Researcher: The target is the bacterial type I-F CRISPR-associated endoribonuclease Cas6/Csy4: MTTHYLDIHLLRDPEFGQPQLLGALISKLHRALVQQENTLIGISFPEHIDAPASRRTLGSLLRLHGHPAALGELMSMNWLRGMRDHVEYGPIAQAPADAQHRVVQRRQFKTNAARLRRRRMHRHGETIDEAQTAIPDTVEQRPHLPYVQLRSSSTGQPFCLFIEHGLPTQEAHQGNFNTYGLSASATIPWF

The starting design is a 65-residue minibinder: MSLRIERAERRGDRWVLYDPEGRPVTEERFGAAFDYLVELGRRYRDADPETVRRIMNRLLRILLD

Backbone model:
């Protein structure tokens, strides 16, 4: 139940850009949610921009959504250590009763046909001609969604976490969130 | 275990970073922080070494504390 929220604002820094600070913030949140085995916190980015004619950004506002007990448990951890001078956050507050609802989820894109073909050749023993037939250059996607750059804690490899805010709806759907606070089905209040 | 940069040295288009014991910073030793240091070094490729050292240490405090 995502009846409450807490806002975390990234502060400007003359030496680090918003992408570096947001990446650090999301990485710290992820580690905290993993440590707690927490599935009860959703996130949204009220200042995100994903319109085709605009620069894509998640913005500088991270909104945490949850029940007051779940939000309180998270904030009782010192998970913002090292970043306190780079963020301000508000109190746990009740979401507006008339808010609409959105799913906020990770999207994955096939962004490099050559790399996908190499992986397919390695995994399945295909020749380059067979892999090119299965994955032609025309399948490359050019995502319009904003993202945060992260590094996998299990593999050490960099990746992009593309984030889509689904269309607003009148009905909320309950469910669990993953350890990034994202879900393919559970909603957060949008306001 | 405190990770810190003592010296930055320009080599071509990139920075080589050294800890207080004179050992180079590597992915094996710095783990996930290493990628952030590399990316920051590209952004500050034209800065002087002391500026790079200071900024790298600021980033390490953000990431690791």
């Amino acid at each position: 139940m995502t009846t409450h929220y807490l806002d975390i604002h990234l502060l400007r820094d003359p030496e680090f850009g918003q992408p570096q600070l947001l990446g650090a913030l999301i990485s710290k949140l992820h580690r905290a949610l993993v440590q707690q085995e927490n599935t009860l916190i959703g996130i949204s980015f009220p200042e995100h921009i994903d319109a085709p004619a605009s620069r894509r950004t998640l913005g500088s506002l991270l909104r945490l959504h949850g029940h007051p007990a779940a939000l309180g448990e998270l904030m009782s951890m010192n998970w913002l250590r090292g970043m306190r001078d780079h963020v301000e956050y508000g109190p746990i507050a009740q979401a507006p009763a008339d808010a609409q609802h959105r799913v906020v989820q990770r999207r994955q894109f096939k962004t490099n046909a050559a790399r996908l073909r190499r992986r397919r050749m390695h995994r399945h023993g295909e020749t380059i001609d067979e892999a090119q037939t299965a994955i032609p250059d025309t399948v490359e996607q050019r995502p319009h969604l904003p993202y945060v750059q992260l590094r996998s804690s299990s593999t050490g490899q960099p990746f992009c976490l593309f984030i889509e805010h689904g269309l607003p709806t009148q009905e909320a759907h309950q469910g669990n969130f993953n350890t990034y606070g994202l879900s393919a089905s559970a909603t957060i209040p949008w306001f | 275990m405190s990770l810190r940069i003592e010296r930055a040295e320009r080599r071509g288009d990139r920075w080589v970073l050294y800890d207080p014991e004179g050992r180079p910073v590597t992915e094996e030793r710095f783990g996930a922080a290493f990628d952030y240091l590399v990316e920051l070094g590209r952004r500050y490729r034209d800065a002087d070494p002391e500026t790079v050292r200071r900024i790298m240490n600021r980033l390490l405090r953000i990431l690791l504390d």

Where do they meet?

Modeller: The site includes a target loop bearing acidic D13 and E15 and aromatic F16, helix residues such as Q20, K28 and H86, a loop around R81, and a strand carrying R151. All structures and outcomes here are computed, with nothing measured. Each mutant is compared with the reference, the best design so far, beginning with the starting sequence.

Researcher: Should the binder's I55Q mutant bind worse than the reference?

Modeller: Yes, it is predicted to be worse. I55, in binder helix 2, rests against target E15 and F16, and a polar amide probably suits that aromatic ring less than isoleucine does. The mutant cannot be placed reliably, so its contacts are unknown.

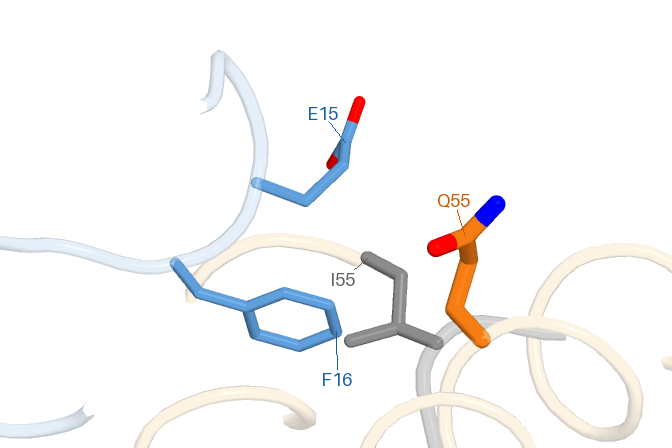
I55Q beside target E15 and F16, with the old side chain gray, the new one orange and target residues blue. Dashes in these pictures mark polar contacts in a single prediction; the description keeps to bonds found in a majority of the models.

Researcher: Would D35E with R58H strengthen the grip?

Modeller: No, the predicted grip weakens. D35, in binder helix 1, forms a salt bridge with target R151, while R58 in helix 2 pairs with target D13 and E15 and leans on F16. Glutamate keeps the charge but lengthens the reach, and histidine is shorter than arginine and mostly neutral. Either could hurt, and the mutant's position is too uncertain to say more.

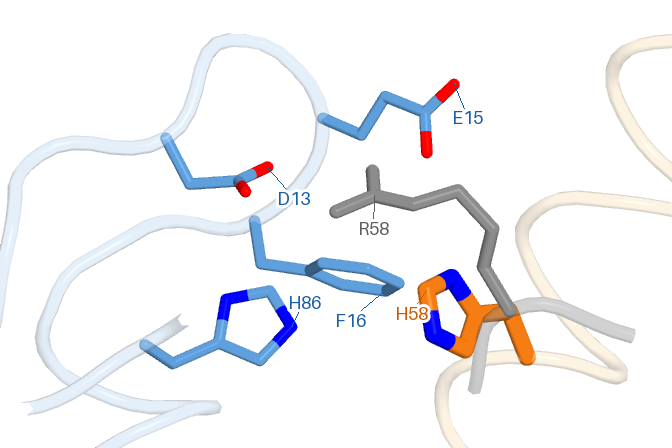
R58H with target D13, E15, F16 and H86.

Researcher: Is it true that A32R with I55R would leave binding unaffected?

Modeller: No, computed binding drops sharply, and no dependable arrangement emerges. A32 in binder helix 1 only grazes target R151, whereas binder I55 again gives up its nonpolar side chain beside target E15 and F16. That makes I55R a plausible culprit, though this pair cannot separate the edits.

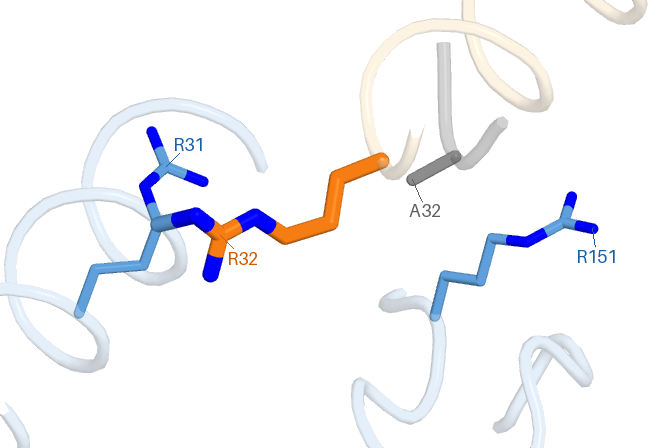
A32R with target R31 and R151.

Researcher: Should G31S bind worse than the reference?

Modeller: No, it is predicted to bind better, and becomes the reference. Glycine at this helix 1 position just brushes target R151. With serine, the binder's backbone hydrogen-bonds to that arginine. Serine may steady the backbone in a suitable shape while still leaving it room to adjust.

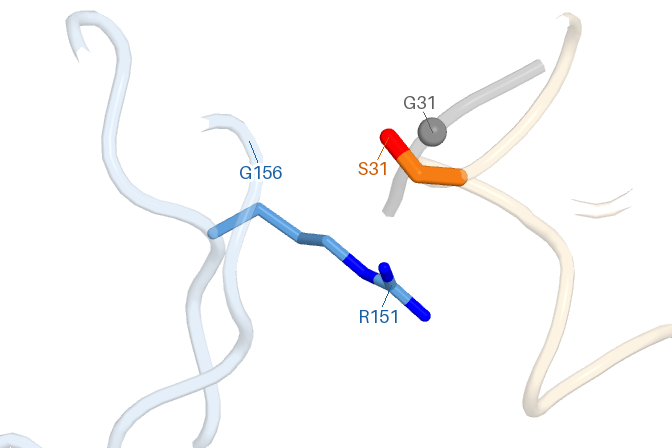
G31S with target R151 and G156, the old binder overlaid on the new pose.

Researcher: Would A32R, Y36S and R61K together tighten the grip?

Modeller: Yes, modelled binding strengthens, and all three carry forward. The contacts do not explain why. In binder helix 1, R32 comes close to the similarly charged target R31, and S36 gives up the tyrosine's contact with target Q20. In helix 2, K61 lies against target G82 as arginine did. No single edit earns the credit, but A32R is evidently tolerated in this company.

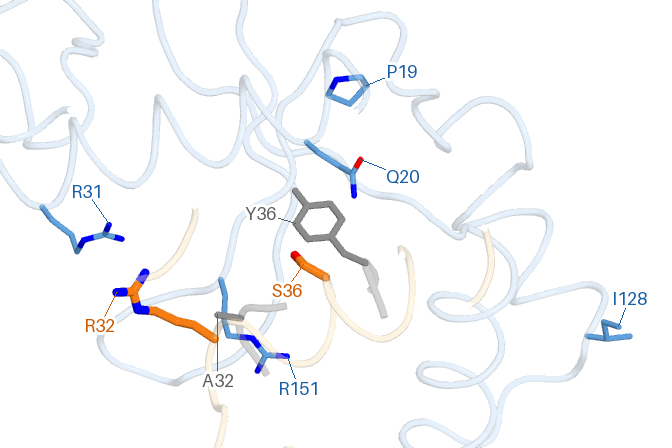
Y36S and A32R with target P19, Q20, R31, I128 and R151.

Researcher: Would L3F leave binding unaffected?

Modeller: Yes, essentially unaffected in the prediction, so the reference keeps L3. Neither leucine nor phenylalanine in this binder loop makes lasting contact with the target, which probably leaves the ring little to contribute.

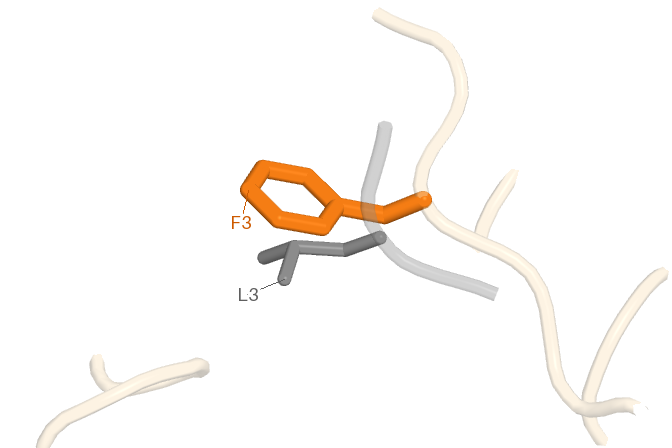
L3F, with no target residue close enough to draw.

Researcher: Should R54K bind worse than the reference?

Modeller: Yes, weaker binding is expected. R54 in binder helix 2 forms a salt bridge with target E15, and lysine finds no consistent partner. The charge is the same, so arginine's longer reach and broad hydrogen-bonding tip seem to matter.

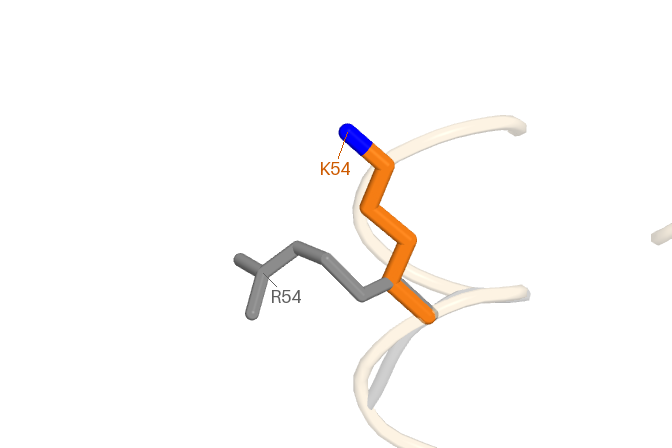
R54K, with the old binder overlaid on the new pose and no target residue near enough to draw.

Researcher: Would Y44F with L64Y strengthen the hold?

Modeller: Yes, predicted binding strengthens, and both join the reference. In binder helix 1, Y44 hydrogen-bonds to the backbone of target E15, while F44, lacking the hydroxyl, settles against that residue instead. Position 64 in helix 2 has no stable target contact either way. Elsewhere, binder R32 now lies against target R31, and binder I62 against target M83. That suggests a snugger fit, though either edit could be responsible.

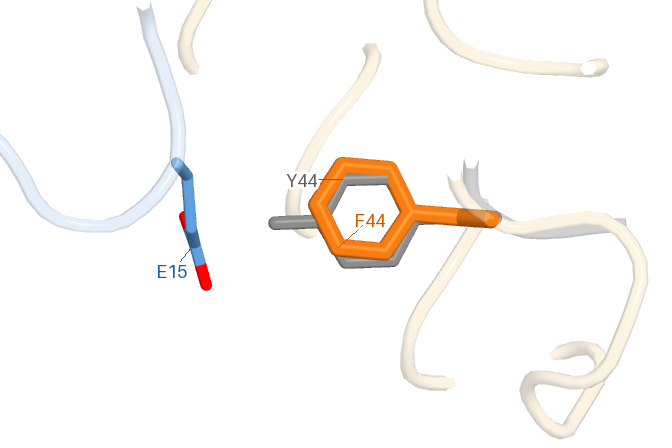
Y44F with target E15, the old binder overlaid on the new pose.

Researcher: Is binding unchanged by L59I with K61M?

Modeller: No, predicted binding falls steeply. Both sit in binder helix 2. I59 still touches target F16, and M61 rests on target G82, which lysine only skims in this comparison, so the contacts offer no clear cause. Isoleucine branches near the backbone and may fit the helix less well, while methionine removes a charge. Neither edit is kept.

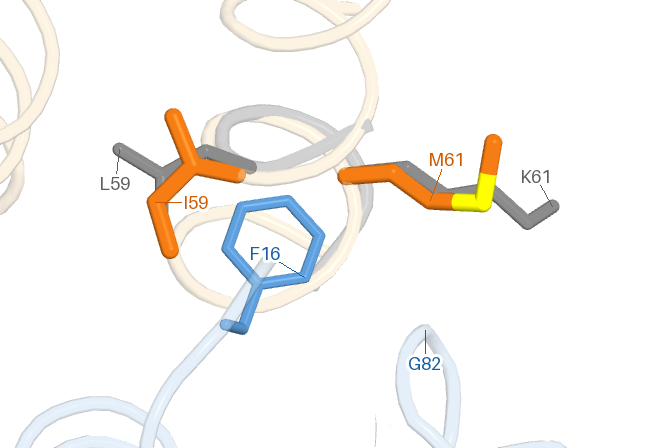
K61M and L59I with target F16 and G82.

Researcher: Should V38A bind worse than the reference?

Modeller: Yes, far worse by prediction. Neither residue at this helix 1 position holds on to the target, yet the binder shifts. Its E27 loses both packing and a salt bridge with target R151, and its R32 no longer has its charge close to target R31. Valine's bulk may support the binder's own structure and so position the residues that do make contact.

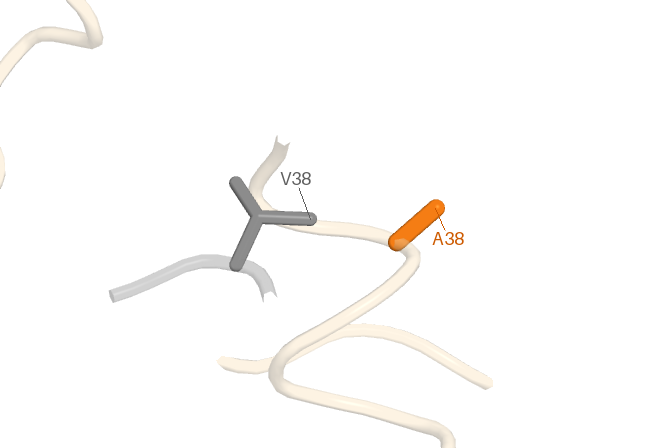
V38A, with the old binder overlaid on the new pose and no target residue within drawing range.

Researcher: Would R58W give the binder a firmer hold?

Modeller: No, the computed hold is much weaker. R58 in binder helix 2 bridges to target D13 and E15 while lying against F16. Tryptophan could in principle pack against that ring, but it is bulky and has no charge to offer the acids. The mutant has no trustworthy placement, so its contacts cannot be described. Together with the earlier mutant containing R58H, this suggests the spot needs a long, positive side chain.

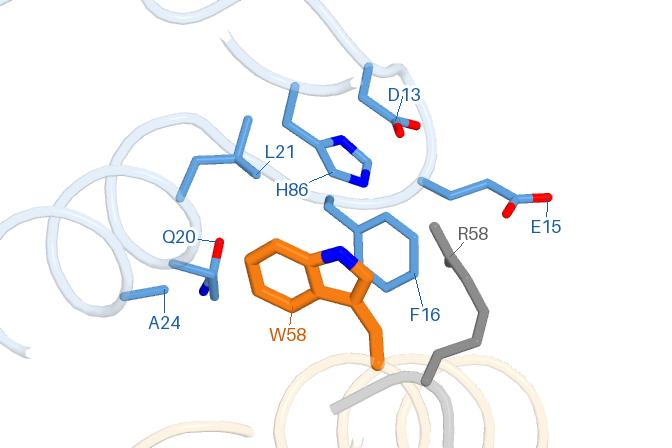
R58W with target D13, E15, F16, Q20, L21, A24 and H86.

Researcher: Is it true that E27H would leave binding as it is?

Modeller: No, modelled binding drops. E27, in a binder loop, lies along target R151 and pairs with its charge, whereas histidine makes no lasting contact. Binder S31 also loses its hydrogen bond to R151, and binder R32 and L63 lose their packing against target R31 and A24, respectively. Binder D65 gains contact with target G82, apparently too little to compensate. The acid seems to anchor more than its immediate surroundings.

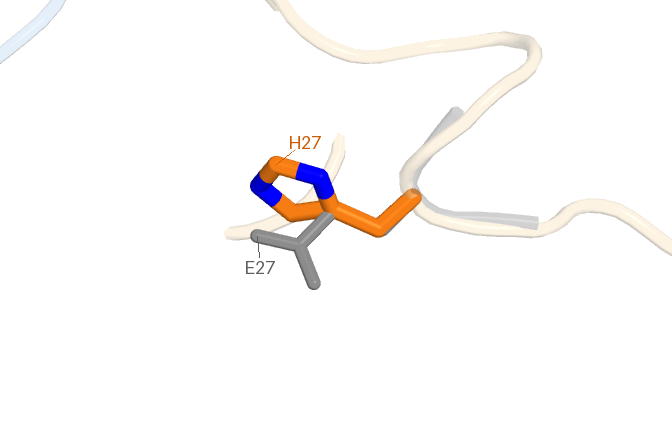
E27H, with the old binder overlaid on the new pose and no target residue close enough to show.

Researcher: Should S31P bind worse than the reference?

Modeller: Yes, it is expected to be worse, so serine stays. Proline keeps the backbone hydrogen bond to target R151, so that contact does not account for the loss. Its ring locks the backbone and removes an amide hydrogen, which may constrain this part of binder helix 1 too much. Serine seems a useful middle ground between glycine's freedom and proline's rigidity.

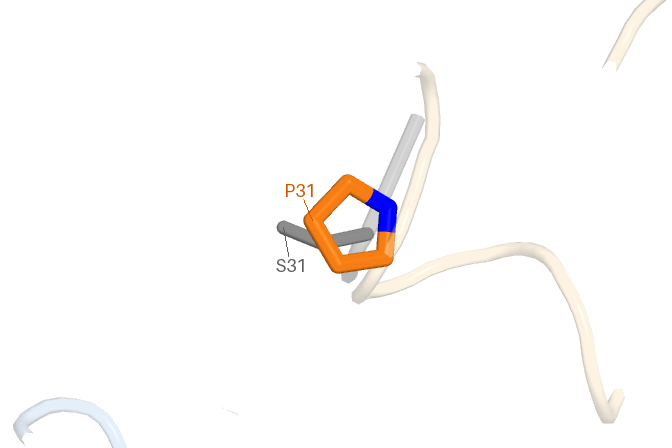
S31P, with no target residue near enough to appear.

Researcher: Would L37M strengthen the grip?

Modeller: Yes, the predicted grip strengthens, and this mutant becomes the reference. Neither leucine nor methionine at this position in binder helix 1 touches the target consistently, so the contacts leave the gain unexplained. Methionine is unbranched and flexible, and might settle better within the binder itself.

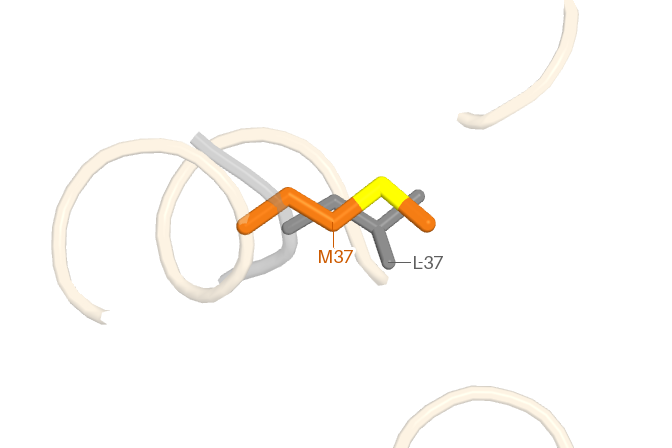
L37M, with no target residue within drawing range.

Researcher: Would binding be unaffected by E27K, L40Y and K61H together?

Modeller: No, computed binding drops heavily, and none of them is kept. In the binder loop, K27 replaces the salt bridge to target R151 with a positive charge near that arginine. In helix 1, Y40 keeps leucine's contact with target F16 and also reaches Q20. In helix 2, H61 rests on target G82 as lysine does. Binder S36 gains a hydrogen bond to target Q20, while binder R43 loses one to the backbone of target E15. The charge reversal is a likely contributor, given E27H, but the other edits may share the blame.

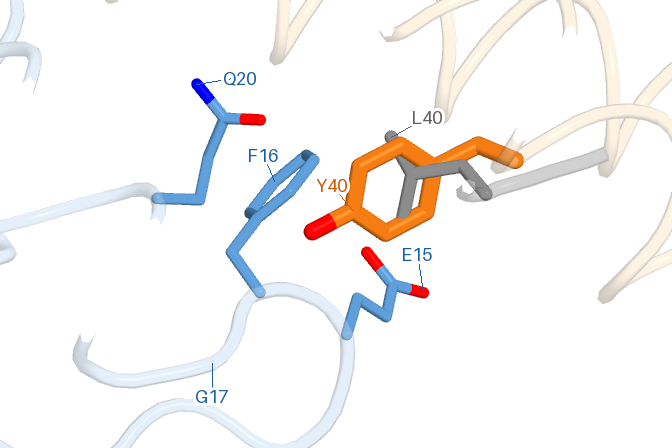
L40Y with target E15, F16, G17 and Q20.

Researcher: Which design comes out best overall?

Modeller: The one carrying G31S, A32R, Y36S, L37M, Y44F, R61K and L64Y. It is predicted to bind far better than the starting design, and its interface is modelled with confidence. Its sequence is: MSLRIERAERRGDRWVLYDPEGRPVTEERFSRAFDSMVELGRRFRDADPETVRRIMNRLLKILYD

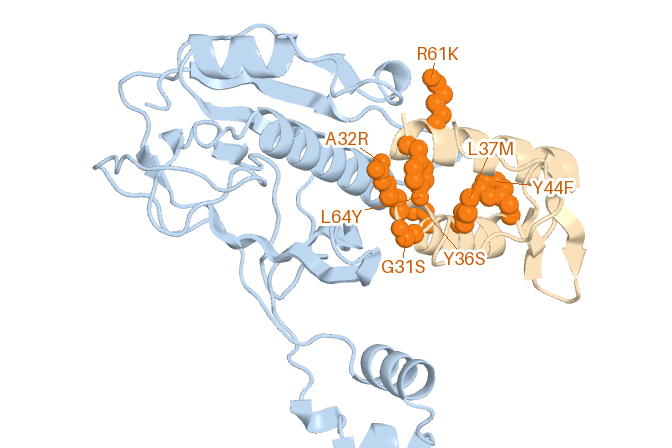
The whole final complex, with the target pale blue, the binder pale orange and side chains that differ from the start as orange spheres.

Researcher: What does this target want from a binder?

Modeller: At the target's D13, E15 and F16 loop, the predictions favor positive charge alongside nonpolar packing. Binder arginines at 54 and 58 pair with the acids, while L40, I55, L59 and I62 gather around the ring. Binder F44 against target E15 fits this picture, though its benefit cannot be separated from that of L64Y.

At target R151, they favor acidic partners, binder E27 and D35, with serine at 31 making a backbone hydrogen bond. They also favor methionine at binder position 37 and valine at 38, although neither has a lasting target contact.

They argue against polar or charged residues at binder position 55, lysine at 54, aromatic replacements at 58, removing or reversing the charge at 27, proline at 31 and shrinking V38. L59I with K61M is also a pairing to avoid, even though its contacts look intact.